The nanobody covered a surface of an archaeal DUF3303 domain-containing protein where a helix lies beside a β-sheet, presenting hydrophobic side chains, charged residues and an accessible strand backbone. All structures and binding outcomes here were computed, not measured in experiments.

Target sequence: MDMTLAFLVFYKIRALSNQEKEDAKREWEDFKAKLPSDMRIIGEYEHAWGSDYNGVFILETDNMSSFLSWWPKFRDLTRWYVTETRTITCTKA

Starting nanobody: QVQLQESGGGLVQAGGSLRLSCAASGTIDSDAIMGWYRQAPGKERELVASIISNGVAEYADSVKGRFTISRDNAKNTVYLQMNSLKPEDTAVYYCAVVDLDVTATSEDYFYWGQGTQVTVSS

This is the structural model for those sequences.
């Protein structure tokens, strides 16, 4: 039985101008619209308190091959402003 | 910063077995995904098997039940046990490590080995 995996992707971003923030958000929204059908972003959260990370998103995949094809595209898209990721991999309980 | 070295390839008769090993030099984060890809002549490189740090593995449909991936986190090594080999399994097999923890100075988040040839004769 194939298992759903979850990836909690914590990220840091460099300081961005207002224009850069708009560009990054537009790029991210366009990229999310092309998410493979066997993957889902369950939530996106921005830092409120208690962490050095600027945010986290939670991504589920039913297919590791889809995630492995997606990850480098995500990194290439965001490398101009995402300075660090820390990812926790989980199985769905 | 991570270098991968495959071993264990070779020529084998159909129905036979081979065990591939891939040792990583350097530090691999505990949450890195390790896997094996293969590329046959004239075809695109395809994922054969992948494994995460807790031992959960996934396989291409064409190899399920015949191949087993495993990892030794202490040795930074991933293995592919290939049983019941078929001529269709003939390919160059590549070890891969996908780093999910990337810093500002890291340009690499997908590491490849040099590949090892597996040839299955009928």
């Amino acid at each position: 039985m194939d298992m759903t995996l979850a990836f909690l992707v914590f990220y840091k971003i460099r300081a961005l101008s207002n224009q850069e923030k708009e560009d990054a958000k537009r790029e991210w929204e366009d990229f999310k619209a092309k998410l493979p059908s066997d993957m889902r972003i369950i939530g996106e959260y921005e830092h409120a308190w208690g962490s050095d990370y600027n945010g986290v998103f939670i991504l589920e995949t039913d297919n590791m091959s889809s995630f492995l094809s997606w990850w480098p595209k995500f990194r290439d898209l965001t490398r101009w402003y995402v300075t660090e990721t820390r990812t926790i991999t989980c199985t769905k309980a | 910063q991570v270098q991968l070295q495959e071993s264990g390839g070779g020529l084998v008769q159909a129905g036979g077995s081979l065990r591939l090993s891939c040792a990583a030099s350097g530090t691999i984060d505990s949450d890195a995904i390790m896997g094996w890809y293969r590329q046959a002549p004239g075809k695109e490189r395809e994922l054969v098997a992948s494994i995460i740090s807790n031992g959960v593995a996934e396989y291409a449909d064409s190899v399920k039940g015949r191949f087993t991936i495993s990892r030794d986190n202490a040795k930074n090594t991933v293995y592919l046990q290939m049983n019941s080999l078929k001529p269709e399994d003939t390919a160059v097999y590549y070890c891969a490590v996908v780093d999910l923890d990337v810093t500002a100075t890291s340009e690499d988040y997908f590491y490849w080995g040099q590949g090892t040839q597996v040839t299955v004769s009928s």

Numbering runs sequentially along each chain, not by an antibody scheme. Initially, binder Ile33 (CDR1) and Leu100 (CDR3) shared a hydrophobic patch formed by target Phe7, Met64, Phe67, Leu68 and Trp71, while CDR3 followed target strand Thr83–Thr87. Every mutation was made in the binder, on the best sequence so far, called the working design.

## Candidate 1

With Ile33→Tyr/Glu58→Asn/Ala104→Ser, predicted binding went down. Ile33 had rested on the hydrophobic patch, while Glu58 (CDR2) and Ala104 (CDR3) had hydrogen-bonded to the backbone of target Met64 and Thr83, respectively. The candidate could not be placed reliably, leaving the cause open.

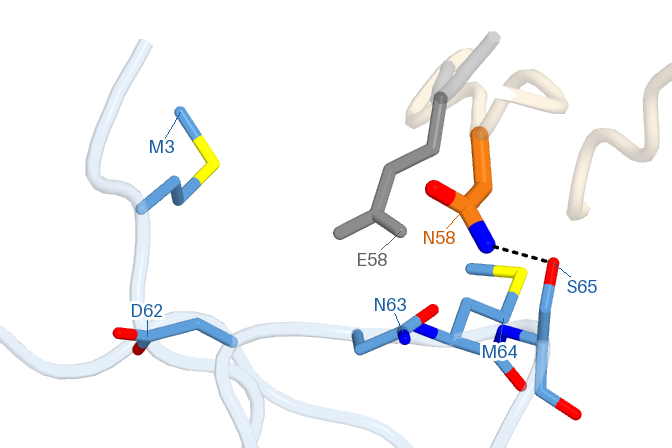
Glu58→Asn near target Asp62 and Met64, with the old side chain gray, the new one orange and target residues blue. Here and below, any dashes link polar atoms that lie close in one sampled model; a bond that most other predictions lack is treated as absent in the text.

## Candidate 2

Relative to the working design, Asn54→His/Leu100→Phe weakened the modelled association. Asn54 (CDR2) had only grazed target Thr91, whereas Leu100 had nestled against target Phe7, Phe67, Trp71 and Thr87. Position 100 was thus the likelier cause, though no dependable structure emerged.

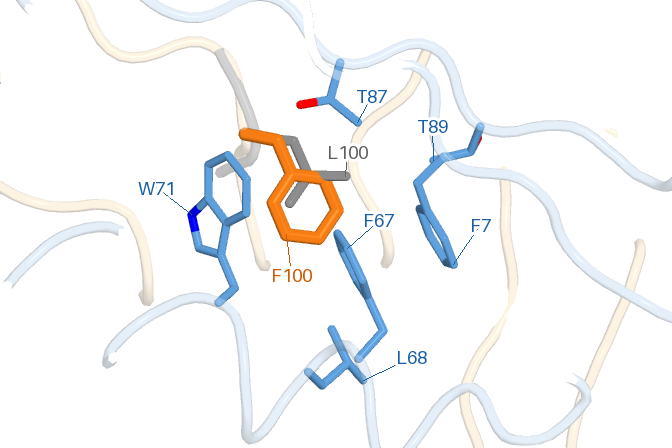
Leu100→Phe near target Phe7, Phe67 and Trp71.

## Candidate 3

Introducing Ser50→Gly/Leu100→Trp/Asp101→Tyr produced no net change in computed binding. Trp100 kept leucine's packing partners but traded backbone hydrogen bonds with target Thr85 and Thr87 for a bond to Thr89. Tyr101 shifted from target Arg86 and Thr87 to Glu84, and position 50 (CDR2) stayed peripheral. Gains and losses may have cancelled.

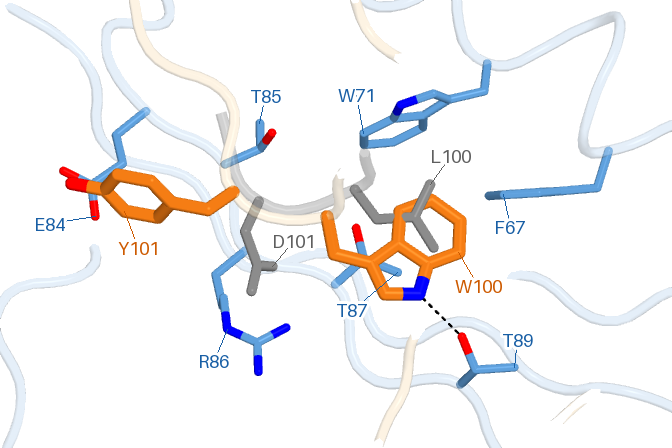
Leu100→Trp/Asp101→Tyr near target Trp71, Glu84 and Thr89.

## Candidate 4

With Leu100→Asn/Thr103→Lys/Glu107→Gln, all in CDR3, the modelled complex seemed more loosely bound. Its geometry was uncertain, but polar asparagine probably suited the hydrophobic patch poorly, and neutral glutamine could not preserve Glu107's salt bridge to target Arg79.

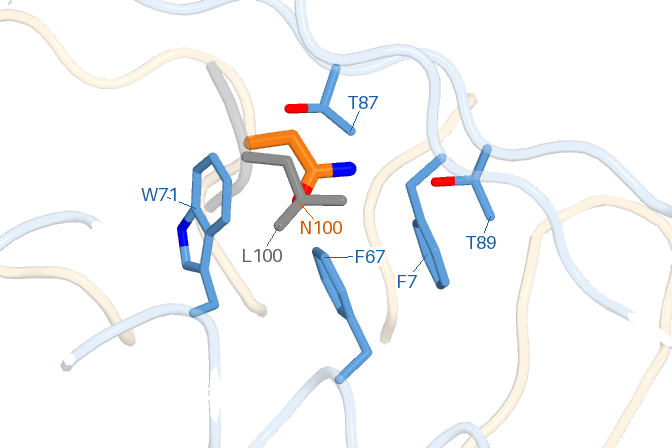
Leu100→Asn near target Phe7, Phe67 and Trp71.

## Candidate 5

The sequence containing Ile33→Trp/Ile52→Leu/Ala104→Asp was predicted to bind more loosely. Ile52 (CDR2) had made only glancing contact, and Ala104 had bonded through its backbone. Tryptophan may have crowded the patch where Ile33 fitted, but there was no trustworthy placement to check.

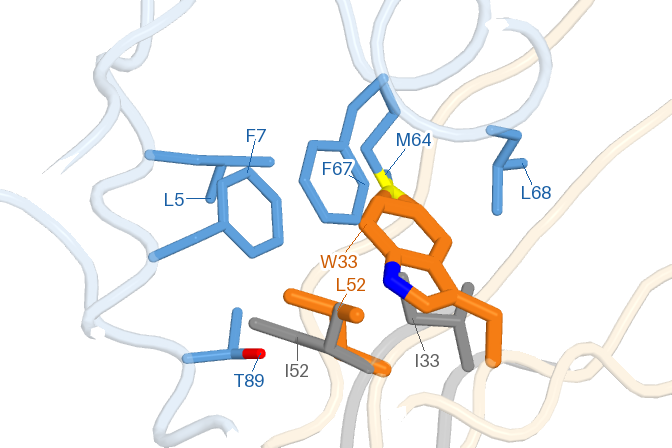
Ile33→Trp/Ile52→Leu near target Phe7, Met64 and Leu68.

## Candidate 6

When Asn54→Tyr/Leu100→Gln was applied, contact with the target was expected to weaken. The binding arrangement remained unresolved. Again a polar amide replaced leucine beside the target's aromatic rings, a plausible cost that could not be separated from the effect of Tyr54.

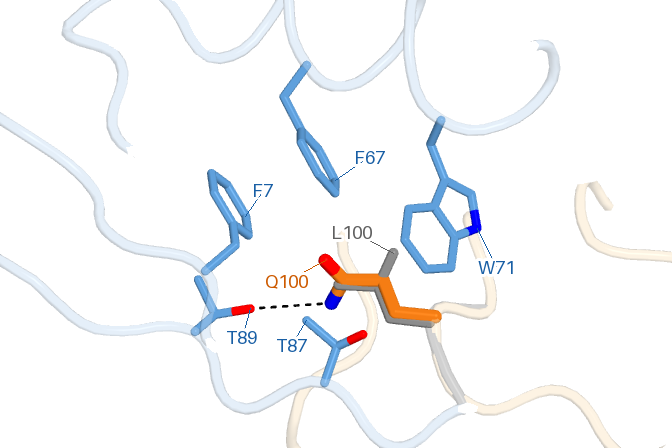
Leu100→Gln near target Phe7, Phe67 and Trp71.

## Candidate 7

With Ile33→Leu/Tyr109→Gln, predicted binding stayed put. Leu33 retained only target Met64, and Gln109 (CDR3) gave up tyrosine's contacts with target Pro72, Arg75 and Asp76. New contacts may have compensated: binder Val102 met target Glu84 and Thr85, and binder Glu107 formed a salt bridge with target Arg75.

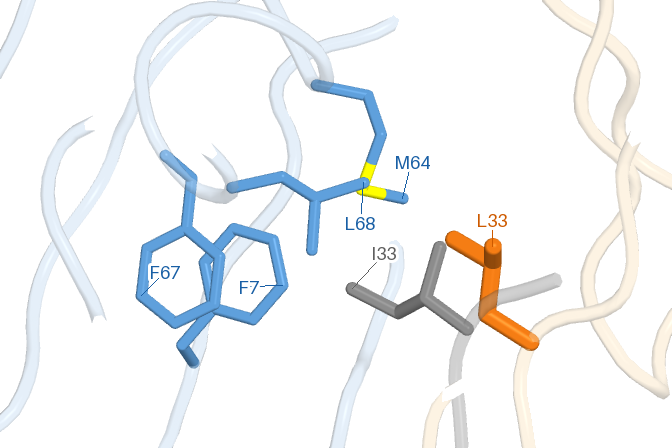
Ile33→Leu near target Phe7, Met64, Phe67 and Leu68.

## Candidate 8

Relative to the working design, Asp101→Leu/Thr103→Asn did not alter the modelled association. Leu101 still lay against target Arg86 but lacked a polar group to bond with the Thr87 backbone. Asn103 reached target Glu84, and binder Asp31 gained hydrogen bonding to target Thr89, perhaps offsetting that loss.

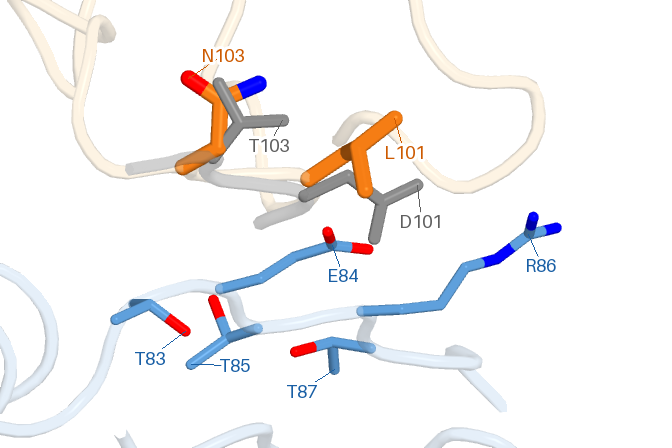
Asp101→Leu/Thr103→Asn near target Glu84, Arg86 and Thr87.

## Candidate 9

Introducing Leu100→Phe/Asp101→Thr/Glu107→Leu produced a loss in computed binding. The mutations altered the central hydrophobic residue, replaced the partner of target Arg86 and removed the charge facing target Arg79. Without a reliable structure, none could be singled out.

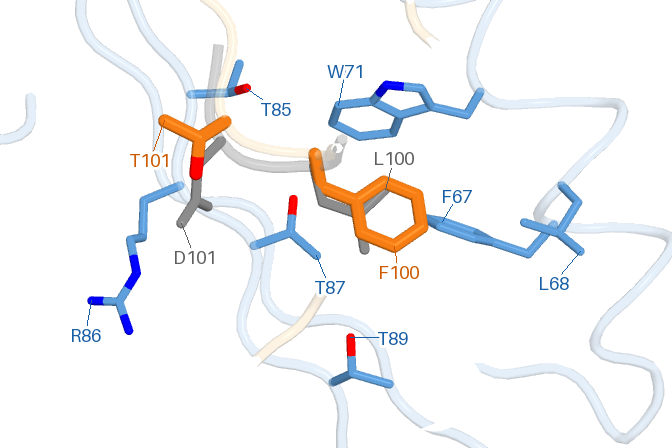
Leu100→Phe/Asp101→Thr near target Trp71, Arg86 and Thr87.

## Candidate 10

With Ile33→Met/Asp101→Ser/Glu107→Arg, the modelled complex seemed looser. No clear binding mode emerged. Arg107 may have been repelled by target Arg79, and flexible methionine may have fitted the patch less well than branched isoleucine.

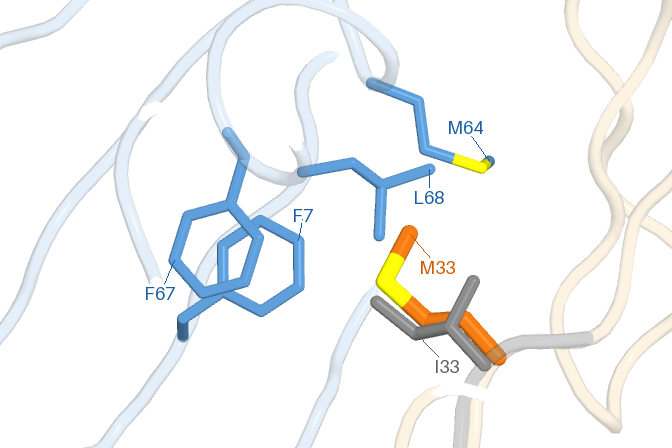
Ile33→Met near target Phe7, Met64, Phe67 and Leu68.

## Candidate 11

The sequence containing Val56→Tyr/Glu58→Gln was predicted to bind far more tightly, and replaced the starting nanobody as the working design. Val56 had touched only target Met3. The larger Tyr56 also spread across target Leu5, Met64 and Thr91 and hydrogen-bonded to the Met3 backbone.

Gln58 kept the bond to the target's Met64 backbone, added another to the Asp62 backbone and leaned against Asp2. Unlike glutamate, its amide can donate hydrogen bonds and brings no negative charge to this acidic corner. Either CDR2 mutation, or both, could have driven the gain.

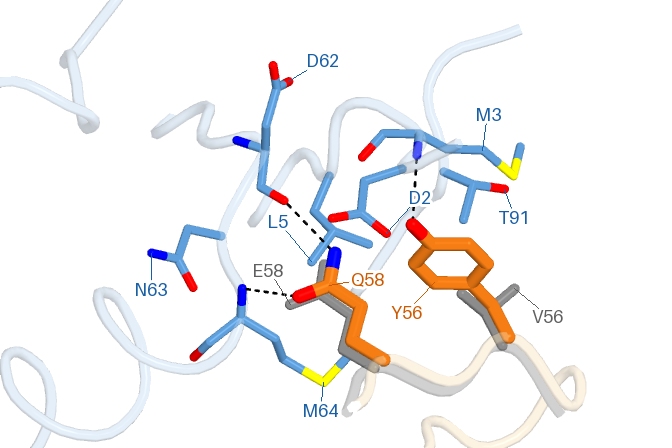
Val56→Tyr/Glu58→Gln near target Asp2, Met3, Asp62 and Met64.

## Candidate 12

When Asp99→Leu/Thr103→Ser was applied, binding was expected to persist unchanged. Position 99 (CDR3) bonded to target Trp71 through its backbone, which leucine could also do. Ser103, like threonine, only skimmed the target strand.

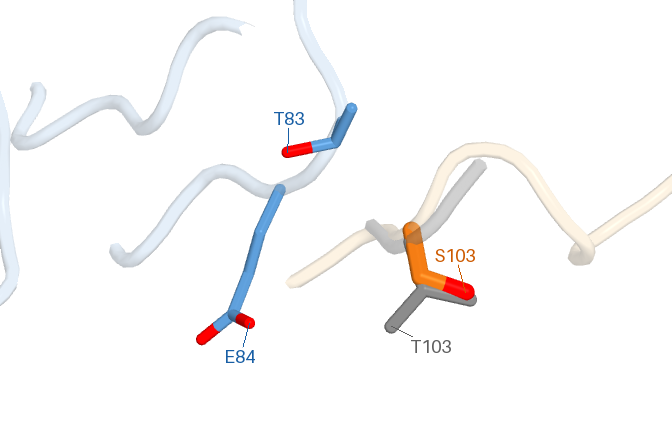
Thr103→Ser near target Thr83 and Glu84.

## Candidate 13

With Ile33→Arg/Thr103→Trp, predicted binding fell sharply. The candidate found no convincing position on the target. Arginine brought charge to where Ile33 had met target Phe7, Phe67 and Leu68, a likely penalty, although tryptophan's bulk beside the strand may also have mattered.

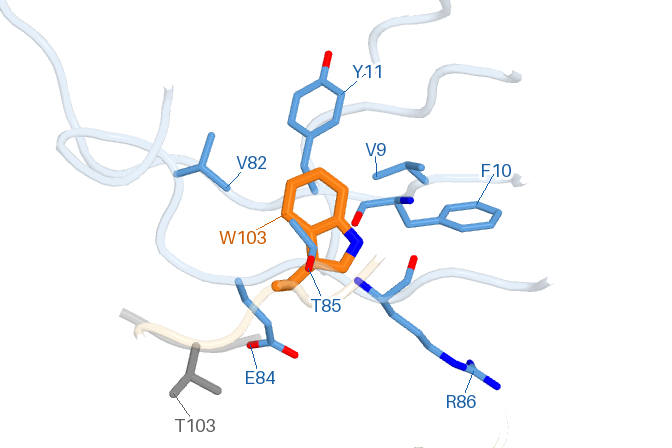
Thr103→Trp, overlaid on the earlier design's pose, near target Tyr11, Glu84 and Arg86.

## Candidate 14

Asp31→Ser/Val102→Ala strengthened the modelled association and was carried forward. Asp31 (CDR1) had hardly engaged the strand, whereas the smaller, neutral serine settled against target Thr87 and bonded through its backbone to target Thr89. Ala102 preserved valine's contacts with target Arg75 and Thr85, so the visible gains centred on position 31, although it was not tested alone.

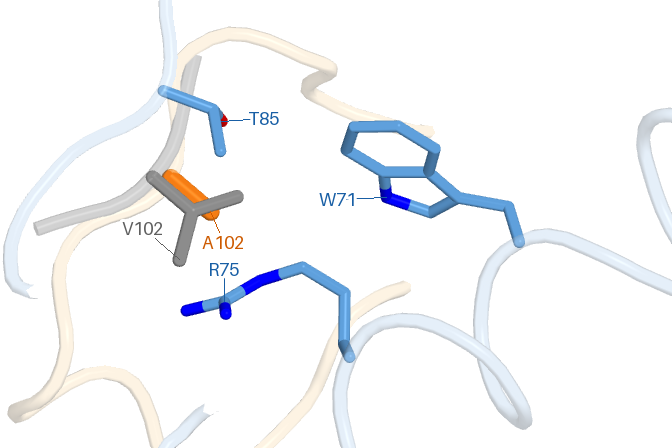
Val102→Ala near target Trp71, Arg75 and Thr85.

## Candidate 15

Introduced into the working design, Ala102→Trp/Ala104→His produced a loss in computed binding. Trp102 added packing against target Trp71, Val82 and Thr85, and His104 kept the backbone pairing with target Thr83. Binder Tyr109 lost its hold on target Asp76, but the contacts did not clearly explain the decline.

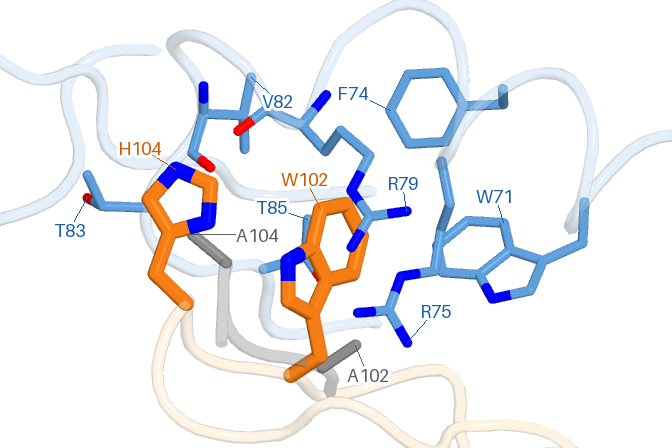
Ala102→Trp/Ala104→His near target Trp71, Arg79 and Thr83.

## Candidate 16

With Leu100→Pro/Glu107→Asp/Phe110→Tyr, the modelled complex seemed far more loosely bound. Pro100 no longer reached target Phe7 or Phe67, and binder positions 100 and 102 lost their backbone bonds to the target strand. Proline, rigid and lacking an amide hydrogen, probably distorted CDR3. Tyr110 also withdrew from the target helix, and a salt bridge from Asp107 to target Arg79 evidently did not compensate.

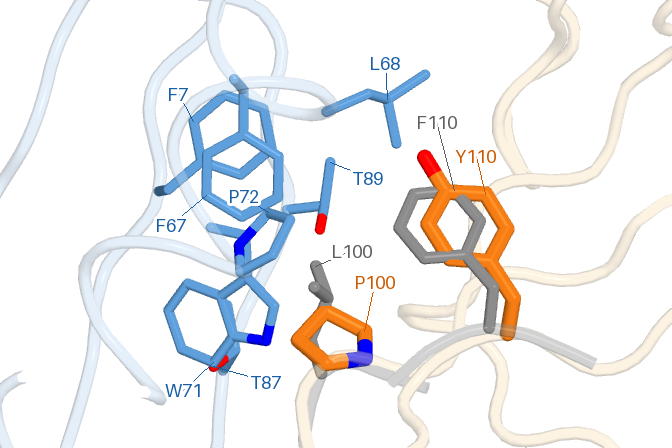
Leu100→Pro/Phe110→Tyr near target Phe7, Leu68, Trp71 and Pro72.

## Candidate 17

The sequence containing Asp99→Leu/Asp101→Thr/Ala102→Val was predicted to bind more tightly and became the working design. Leu99 regained a backbone bond to target Trp71. Thr101 maintained the contacts with target Arg86 and Thr87, and the restored Val102 matched alanine's. Nearby, binder Thr103 gained packing against target Glu84, as did binder Tyr109 against target Trp71. Shedding negative charge may have helped CDR3 settle, though Leu99 had brought no gain in candidate 12.

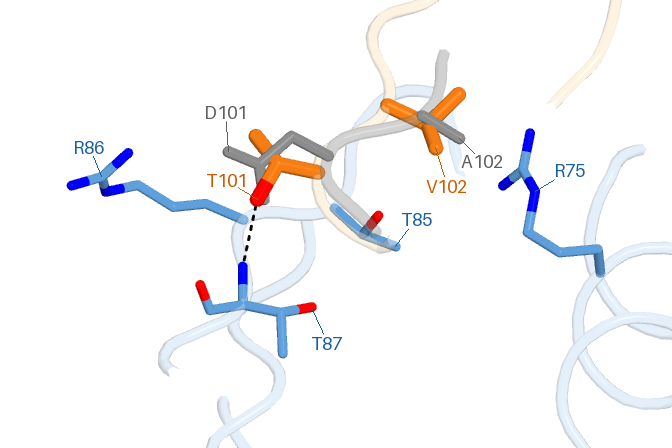
Asp101→Thr/Ala102→Val near target Arg75, Thr85, Arg86 and Thr87.

## Candidate 18

When Ile52→Leu/Leu99→Gly/Glu107→Asp was applied, binding was expected to weaken greatly. The mutated residues kept their contacts, but binder Ser31 lost target Thr87 and Thr89, and binder Asn54 lost a hydrogen bond to target Thr91. Glycine's flexibility or leucine's different branching may have shifted neighbouring loops.

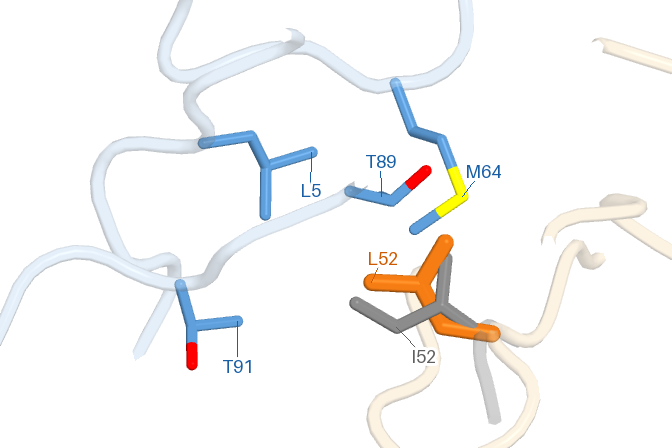
Ile52→Leu near target Leu5, Met64, Thr89 and Thr91.

## The resulting design

Candidate 17 was the best overall, with predicted binding far better than the start. It carried Asp31→Ser/Val56→Tyr/Glu58→Gln/Asp99→Leu/Asp101→Thr.

Final sequence: QVQLQESGGGLVQAGGSLRLSCAASGTIDSSAIMGWYRQAPGKERELVASIISNGYAQYADSVKGRFTISRDNAKNTVYLQMNSLKPEDTAVYYCAVVLLTVTATSEDYFYWGQGTQVTVSS

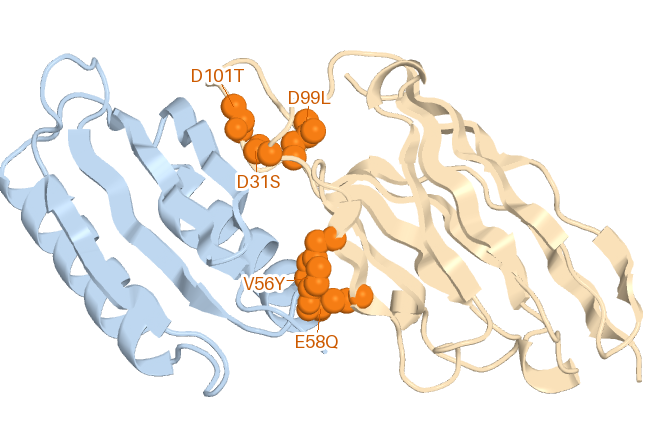
The final complex, with the target pale blue, the binder pale orange and side chains differing from the start as orange spheres.

## What this target wants

The predictions favored a hydrophobic centre, with binder Ile33 and Leu100 covering the patch around target Phe7 and Phe67. Leu33 and Trp100 were each tolerated alongside other mutations. The largest gain came from pairing aromatic Tyr56 with neutral, hydrogen-bonding Gln58 around target Met3, Asp62 and Met64.

Along the target strand, the models favored small polar residues at binder 31 and 101, valine or alanine at 102, and intact backbone bonding from 100, 102 and 104. Leucine suited position 99.

Choices to avoid, all inferred from combined mutations, were arginine, methionine or aromatics at binder 33; proline, amides or phenylalanine at 100; and bulk at both 102 and 104. Every candidate replacing Ile52, Ala104 or Glu107 also fared worse, as did the one with Gly99, so the predictions favored leaving the first three alone and avoiding that glycine.